# Designing an antibody Fv against a Methylomonas DUF4286 protein

This site posed a mixed chemical problem. Its helices and strands exposed aromatic and other nonpolar side chains next to charged residues and loop backbone, so a binder had to cover greasy surface without burying polar groups unpartnered. The target was a DUF4286 domain-containing protein from Methylomonas, possibly just one domain of it.

Target sequence: MKPLEPKIYILKVFFKQSDFLQVKRLCSDLGIMPENTNEIGEDDWGHRGYLELWFQEVTDKSITLHIQKQRNKTAKKYMENLQQFFDDLYSLEYVEYLVYLD

Starting Fv: VH: EVQLLESGGGLVQPGGSLRLSCAASGFTFSSYLMSWVRQAPGKGLEWVSAIKAGSSSTYYADSVKGRFTISRDNSKNTLYLQMNSLRAEDTAVYYCAKGKGARGILDFWGQGTLVTVSS VL: DIQMTQSPSSLSASVGDRVTITCRASQSIFFFLNWYQQKPGKAPKLLIYAADSLESGVPSRFSGSGSGTDFTLTISSLQPEDFATYYCQQDLQTTLTFGQGTKVEIK

Predicted structure:
Amino acid sequence: MKPLEPKIYILKVFFKQSDFLQVKRLCSDLGIMPENTNEIGEDDWGHRGYLELWFQEVTDKSITLHIQKQRNKTAKKYMENLQQFFDDLYSLEYVEYLVYLD
Amino acid sequence: EVQLLESGGGLVQPGGSLRLSCAASGFTFSSYLMSWVRQAPGKGLEWVSAIKAGSSSTYYADSVKGRFTISRDNSKNTLYLQMNSLRAEDTAVYYCAKGKGARGILDFWGQGTLVTVSS
Amino acid sequence: DIQMTQSPSSLSASVGDRVTITCRASQSIFFFLNWYQQKPGKAPKLLIYAADSLESGVPSRFSGSGSGTDFTLTISSLQPEDFATYYCQQDLQTTLTFGQGTKVEIK
Repeated sequence: MKPLEPKIYILKVFFKQSDFLQVKRLCSDLGIMPENTNEIGEDDWGHRGYLELWFQEVTDKSITLHIQKQRNKTAKKYMENLQQFFDDLYSLEYVEYLVYLD
Repeated sequence: EVQLLESGGGLVQPGGSLRLSCAASGFTFSSYLMSWVRQAPGKGLEWVSAIKAGSSSTYYADSVKGRFTISRDNSKNTLYLQMNSLRAEDTAVYYCAKGKGARGILDFWGQGTLVTVSS
Repeated sequence: DIQMTQSPSSLSASVGDRVTITCRASQSIFFFLNWYQQKPGKAPKLLIYAADSLESGVPSRFSGSGSGTDFTLTISSLQPEDFATYYCQQDLQTTLTFGQGTKVEIK
């Protein structure tokens, strides 16, 4: 049995106690290209490779990411891009832990 | 060729201390997550601890928090586990394991070192 | 902590049989699920990572499937060298957890 469509992944990223602009720093460090070039924050979109990312529930300690496949891109490439994205995310020293959301 | 070699195991009394070492070669040690996993005789695998490449982010199983300390010396390509206040239930083979990258996908394991805690 | 529960705890099968082992996570772990094989007296060996990705050098008779909370390791045609204990393990959190293991015995 194989999934017919790639799943949307929703996770909450928690940061160590630091006083930075977390969405902008995260985008810069993870190579996420914002759709809005002025400022990126809550309810903004970005992309990386085959991934579309939506930033929601932004607080001083956490960010909720919604990750989905770009339209007309293959599920295989999406999953490959996801694995690399998570490896990069886990490499960030200022990220403390992740929580999966439904 | 990736190699991981654990050492420092042995027999110790309850309440005692041991320091385990894991010598690494064949990969860029400083770029990978490293972990300790133990296995009591006849039992399953139990994760013990992990340390990110940056050396400042350490993680522990609840069963060892406050008693065990993971560390790494990237200049010596060596992972350590300091075990204090040892208990009989800490008796196990301790494996050193390498992450595939920054995540806990443990793609290479050493052969283990036996720690026996007995009165 | 994310708890991993394997089923069955042990099984016996004949060479050539299709063997299926299941793993359930206490919460969704996406595809952050790895499978390991351990033979008596040996260190564990990674078989499958990211739920369905086969590690280099692992025979194609091994496959993984699932996402979310329910995962399956399948051996399509059991061989004598597959006598071992198999573990699932989540890596969504860096506080890793293993299933309790499934011992596969060949009749």

All structures were predicted, and each effect came from comparing modelled interfaces, with nothing measured. Numbering runs sequentially along each chain rather than following an antibody scheme.

At the start, light-chain F30, F31 and F32 covered a patch including target Y9, F86, Y90 and Y100. CDR-H3 lay against the helix bearing target D87, and CDR-H2 hydrogen-bonded to target K16 and E93. Each round was built on and compared with the reference, the best design up to that point.

## Round 1: heavy-chain G to D at position 54; light-chain F to W at position 30 and L to T at position 92

Together these substitutions were predicted to be very harmful. Heavy-chain G54 and light-chain L92 had made backbone hydrogen bonds to target E93 and Y90 respectively, while light-chain F30 lay against target Y9 and Y100. The variant could not be placed reliably. An aspartate near target E93 may have been repelled, but no substitution was isolated.

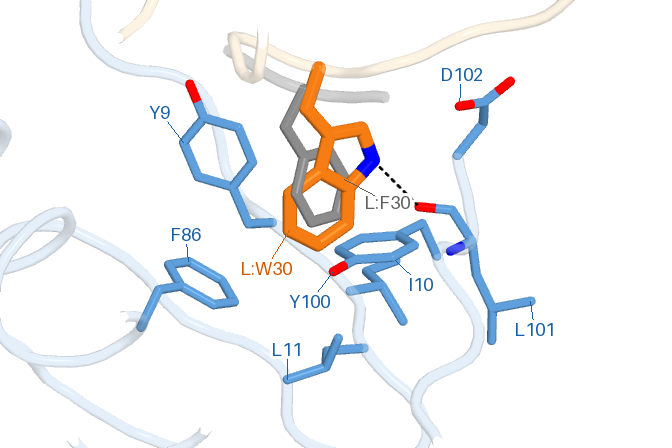
Light-chain F to W at position 30 near target Y9, F86 and Y100, with the old side chain gray, the new one orange and target residues blue. These views use one predicted model apiece and draw its polar contacts as dashes; only those that persist from model to model count as bonds in the text.

## Round 2: heavy-chain G to R at position 54

The arginine was predicted to be harmful. The glycine's backbone had bonded to target E93, and an opposite charge might seem a natural partner there. No dependable binding pose emerged, however, so contacts could not explain the result.

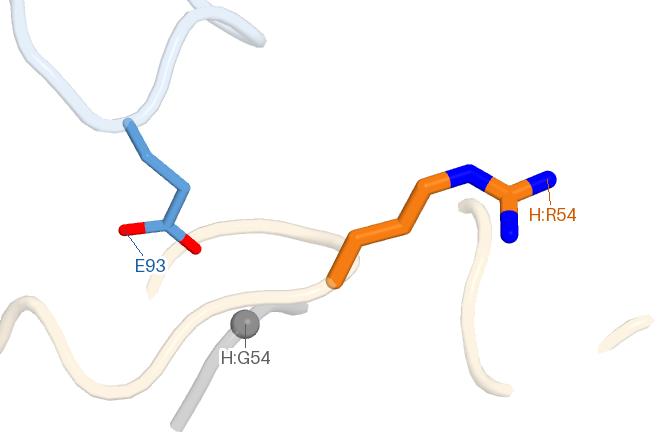
Heavy-chain G to R at position 54, beside target E93.

## Round 3: heavy-chain A to T at position 102

This substitution was predicted to be very harmful. The CDR-H3 alanine had nestled against target Y90 and S91, its backbone bonded to target D87. With threonine the binding pose became uncertain, perhaps because a branched side chain did not fit so close to the helix.

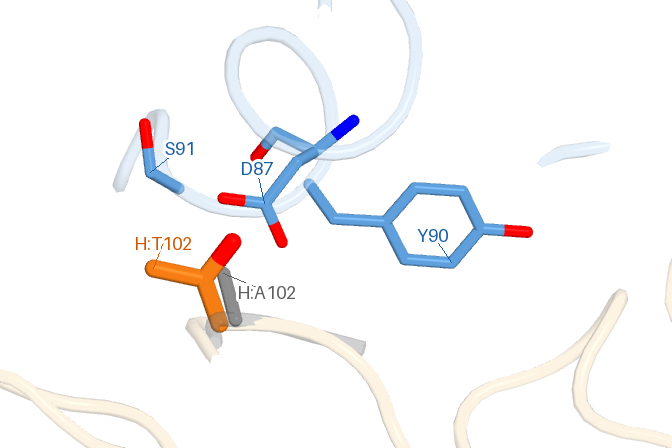
Heavy-chain A to T at position 102, overlaid on the earlier pose with target D87, Y90 and S91.

## Round 4: light-chain S to K at position 53

Lysine was predicted to be helpful and entered the reference. The CDR-L2 serine had only grazed target Q83, whereas the longer lysine lay against it, suggesting that reach mattered. Heavy-chain S56 also gained a hydrogen bond to target K16, while light-chain S67 lost one to target K7.

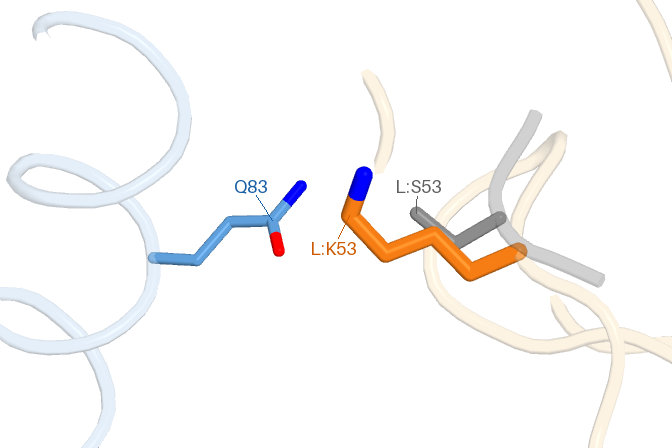
Light-chain S to K at position 53, beside target Q83.

## Round 5: heavy-chain S to E at position 55; light-chain F to W at position 32 and A to V at position 50

The combination was predicted to be strongly harmful. Light-chain F32 had rested against target F86 and Y90, while heavy-chain S55 and light-chain A50 skimmed target E93 and Q83 respectively. No trustworthy arrangement remained. Crowding at the helix or repulsion from target E93 could have been responsible.

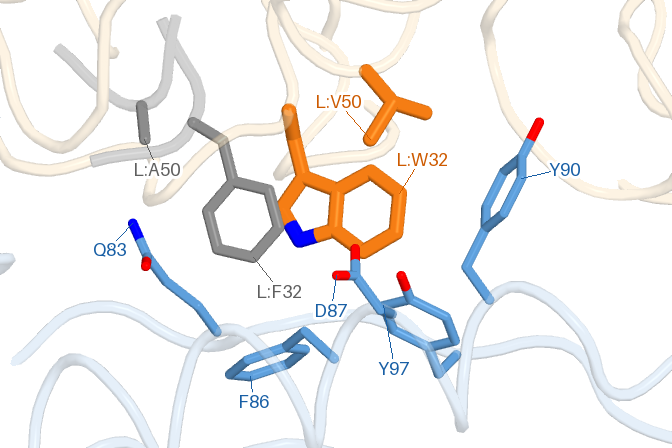
Light-chain F to W at position 32 and A to V at position 50, near target Q83, F86 and Y90.

## Round 6: light-chain T to F at position 94

Predicted to be helpful, this substitution was carried forward. The CDR-L3 threonine had scarcely reached target Y90, but phenylalanine contacted both Y90 and E96, and light-chain F30 picked up target F86. The added nonpolar coverage apparently outweighed the hydrogen bonds lost from heavy-chain K52 and G54.

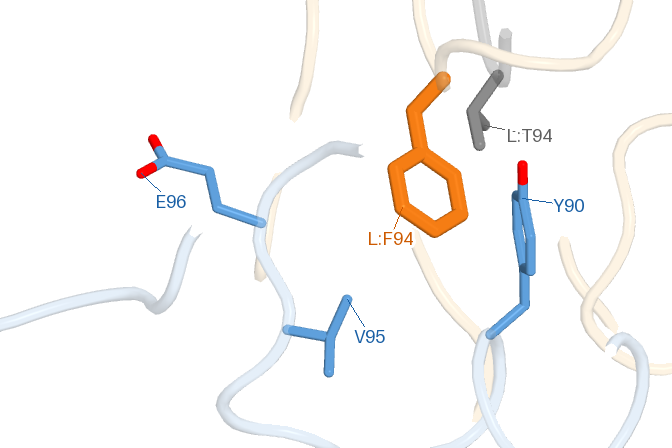
Light-chain T to F at position 94, with target Y90, V95 and E96.

## Round 7: heavy-chain Y to K at position 59; light-chain K to L at position 53 and L to I at position 92

These substitutions were jointly predicted to be very harmful. Heavy-chain Y59 had bonded to the backbone of target E96, light-chain K53 had contacted target Q83, and the backbone of light-chain L92 had bonded to target Y90. The variant's placement was unreliable, leaving the individual effects unknown.

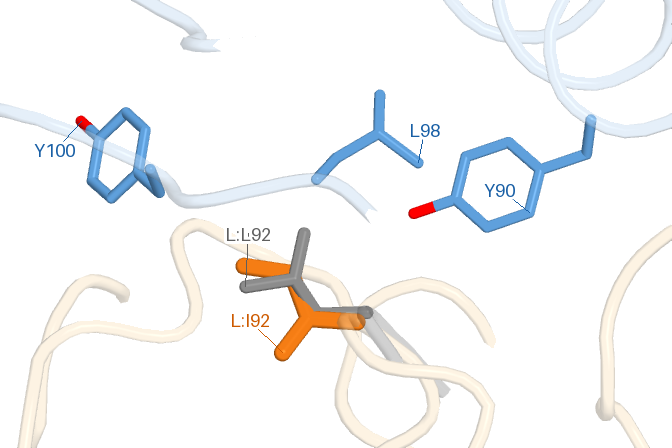
Light-chain L to I at position 92, overlaid on the earlier pose with target Y90, L98 and Y100.

## Round 8: heavy-chain S to N at position 57, Y to S at position 59 and A to G at position 102

The net effect was predicted to be harmful. Heavy-chain N57 traded serine's hydrogen bond to target K16 for packing there and bonds to the backbone of target E93 and V95. However, heavy-chain S59 lost the bond to target E96, and heavy-chain G102 only brushed target Y90 and S91. The new hydrogen bonds seemingly could not compensate for the shortened side chains.

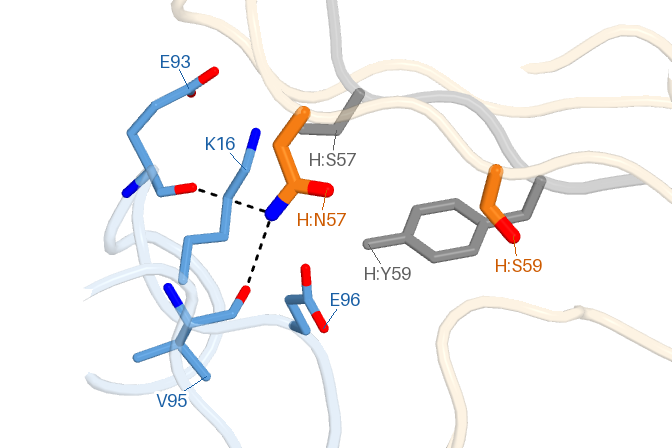
Heavy-chain S to N at position 57 and Y to S at position 59, with target K16, E93, V95 and E96.

## Round 9: light-chain F to Y at position 30

Adding a hydroxyl was predicted to be harmful. The ring kept target Y9 and Y100, reached D102 and bonded to the backbone of L101, but left F86. Light-chain L92 also replaced S28 against target Y100. The hydroxyl may have cost more to bury than its bond repaid.

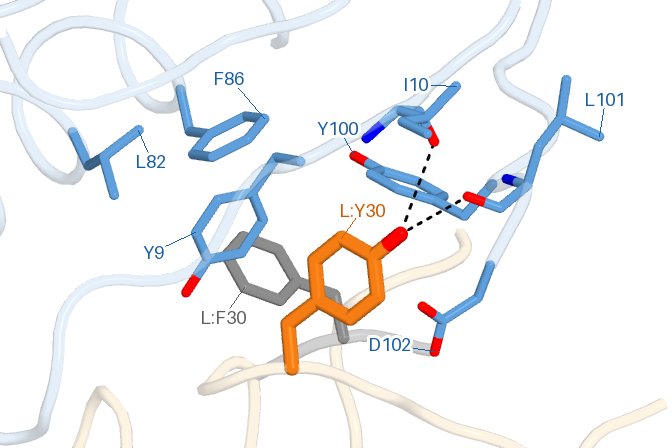
Light-chain F to Y at position 30, among target Y9, F86, Y100, L101 and D102.

## Round 10: heavy-chain A to Q at position 53 and G to R at position 54; light-chain S to I at position 28

This set was predicted to be helpful, and all three joined the reference. Heavy-chain positions 53 and 54 had lacked stable contacts. Now the glutamine grazed target S91 and E93, and the arginine lay against E93 and bonded to it through its backbone. Heavy-chain K52 and S56 also gained contacts there. Light-chain I28 kept serine's contact with target Y100, offering a greasier surface, while light-chain F30 left target F86.

Credit could not be divided. Since the same arginine had been unfavorable alone in round 2, its effect probably depended on its surroundings.

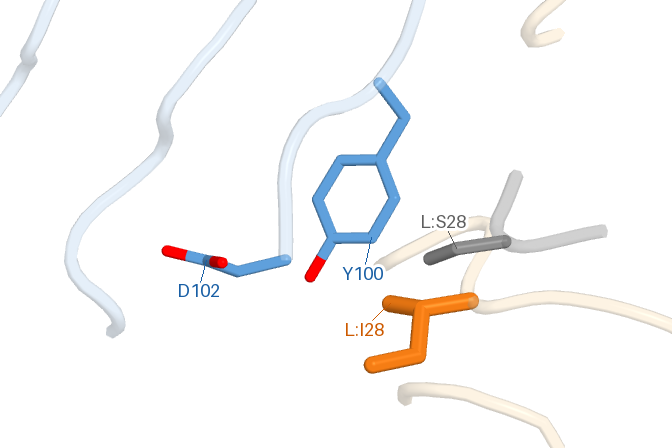
Light-chain S to I at position 28, with target Y100 and D102.

## Round 11: heavy-chain R to W at position 103

Tryptophan was predicted to be severely harmful. The CDR-H3 arginine had lain along target D87 and Y90, forming a salt bridge with D87. A neutral ring could not replace that charge pairing, which may explain why no credible pose was found.

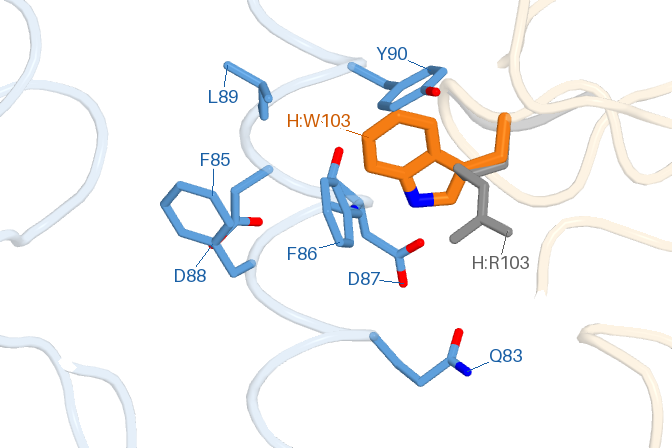
Heavy-chain R to W at position 103, overlaid on the earlier pose with target F86, D87 and Y90.

## Round 12: light-chain L to I at position 92

On its own, this substitution was predicted to be helpful, and it was kept. Isoleucine preserved the backbone hydrogen bond to target Y90 and added contact with target Y100, probably through its different branching. The round 7 result therefore more likely reflected the accompanying substitutions or the earlier background.

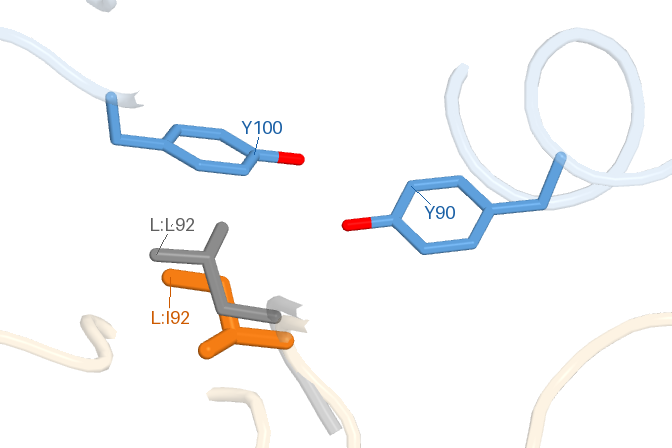
Light-chain L to I at position 92, with target Y90 and Y100.

## Round 13: heavy-chain R to I at position 103

Isoleucine here was predicted to be very harmful. It removed the arginine that had contacted target Y90 and paired with target D87, and the complex could not be modelled with confidence. With both an aromatic and an aliphatic replacement faring badly, the positive charge seemed important.

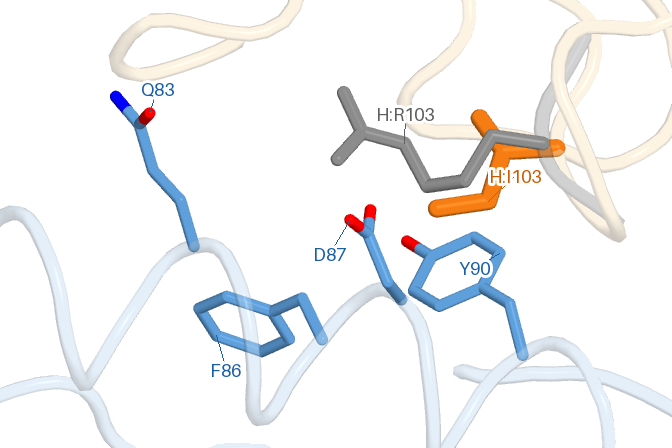
Heavy-chain R to I at position 103, overlaid on the earlier pose with target D87 and Y90.

## Round 14: light-chain F to R at position 94

The prediction for this substitution was strongly harmful. Phenylalanine had rested against target Y90, and arginine gave no reliable pose despite the nearby target E96. Taken with the original threonine, this suggested a preference for a large nonpolar side chain.

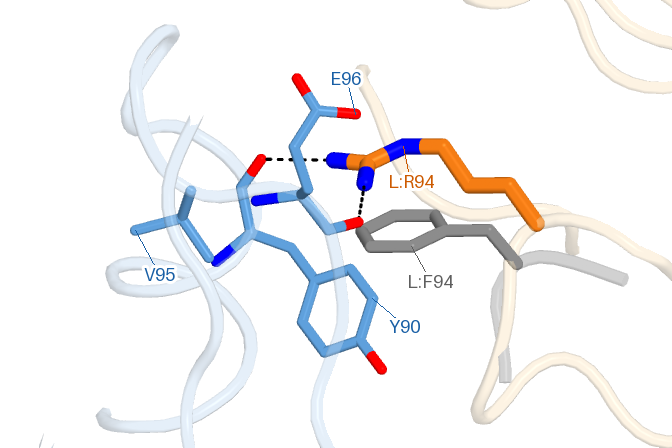
Light-chain F to R at position 94, near target Y90, V95 and E96.

## Round 15: heavy-chain S to D at position 55, S to N at position 56 and Y to L at position 59

This trio was predicted to be very harmful. Heavy-chain S55 had grazed target E93, heavy-chain S56 had bonded to target K16 and E93, and heavy-chain Y59 had bonded to the backbone of target E96. None of the replacements held a stable contact, and heavy-chain K52 lost its hold too. A new bond from heavy-chain S57 to target K16 was apparently little compensation.

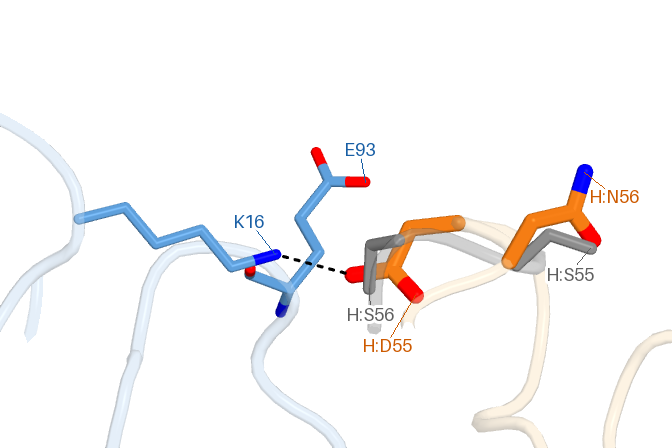
Heavy-chain S to N at position 56 and S to D at position 55, with target K16 and E93 and the old binder overlaid on the new pose.

## Round 16: heavy-chain Q to T at position 53 and S to K at position 56; light-chain F to Y at position 30

Collectively, these were predicted to be very harmful. Heavy-chain T53 still bonded to target E93 but lost glutamine's bond to the backbone of target S91. Heavy-chain K56 kept none of serine's contacts, although its neighbors took over some, and heavy-chain K52 lost contacts with target Y90 and E93. Light-chain Y30 stayed against target Y9 and Y100. Disruption of CDR-H2 was a plausible cause, though that tyrosine had also been unfavorable alone.

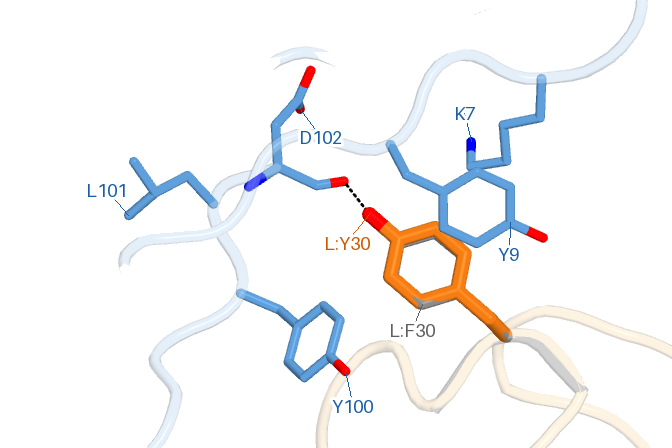
Light-chain F to Y at position 30, with target Y9 and Y100.

## The resulting design

The best design came from round 12. It carried heavy-chain Q53 and R54 with light-chain I28, K53, I92 and F94, and its confidently modelled interface was predicted to be far better than the starting one.

Final Fv: VH: EVQLLESGGGLVQPGGSLRLSCAASGFTFSSYLMSWVRQAPGKGLEWVSAIKQRSSSTYYADSVKGRFTISRDNSKNTLYLQMNSLRAEDTAVYYCAKGKGARGILDFWGQGTLVTVSS VL: DIQMTQSPSSLSASVGDRVTITCRASQIIFFFLNWYQQKPGKAPKLLIYAADKLESGVPSRFSGSGSGTDFTLTISSLQPEDFATYYCQQDIQFTLTFGQGTKVEIK

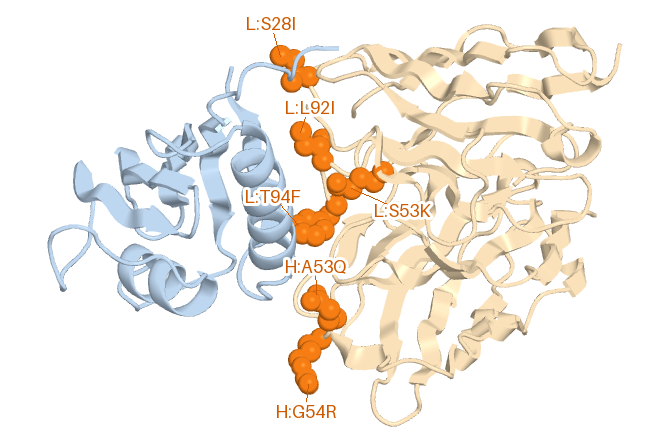
The final complex, with the target pale blue, the binder pale orange and side chains that differ from the start as orange spheres.

## What this target wanted from a binder

The predictions favored nonpolar coverage of target Y9, F86, Y90 and Y100, supplied by phenylalanines at light-chain positions 30, 31, 32 and 94 and isoleucine at 92. Along the helix, they favored a small alanine at heavy-chain position 102 and an arginine at 103 to pair with target D87. Light-chain K53 was also favored, although its contact with target Q83 was not prominent in the final model.

Around target E93, the favored arrangement was a hydrogen-bond network, much of it through backbone, from heavy-chain K52, Q53, R54 and S56, with heavy-chain Y59 reaching the backbone of target E96.

The predictions argued against nonpolar replacements for heavy-chain R103, threonine at heavy-chain 102, tyrosine at light-chain 30 and arginine at light-chain 94. Acidic residues near target E93, tryptophans in CDR-L1 and replacements for heavy-chain S56 or Y59 also looked unfavorable, but were only tried in combinations.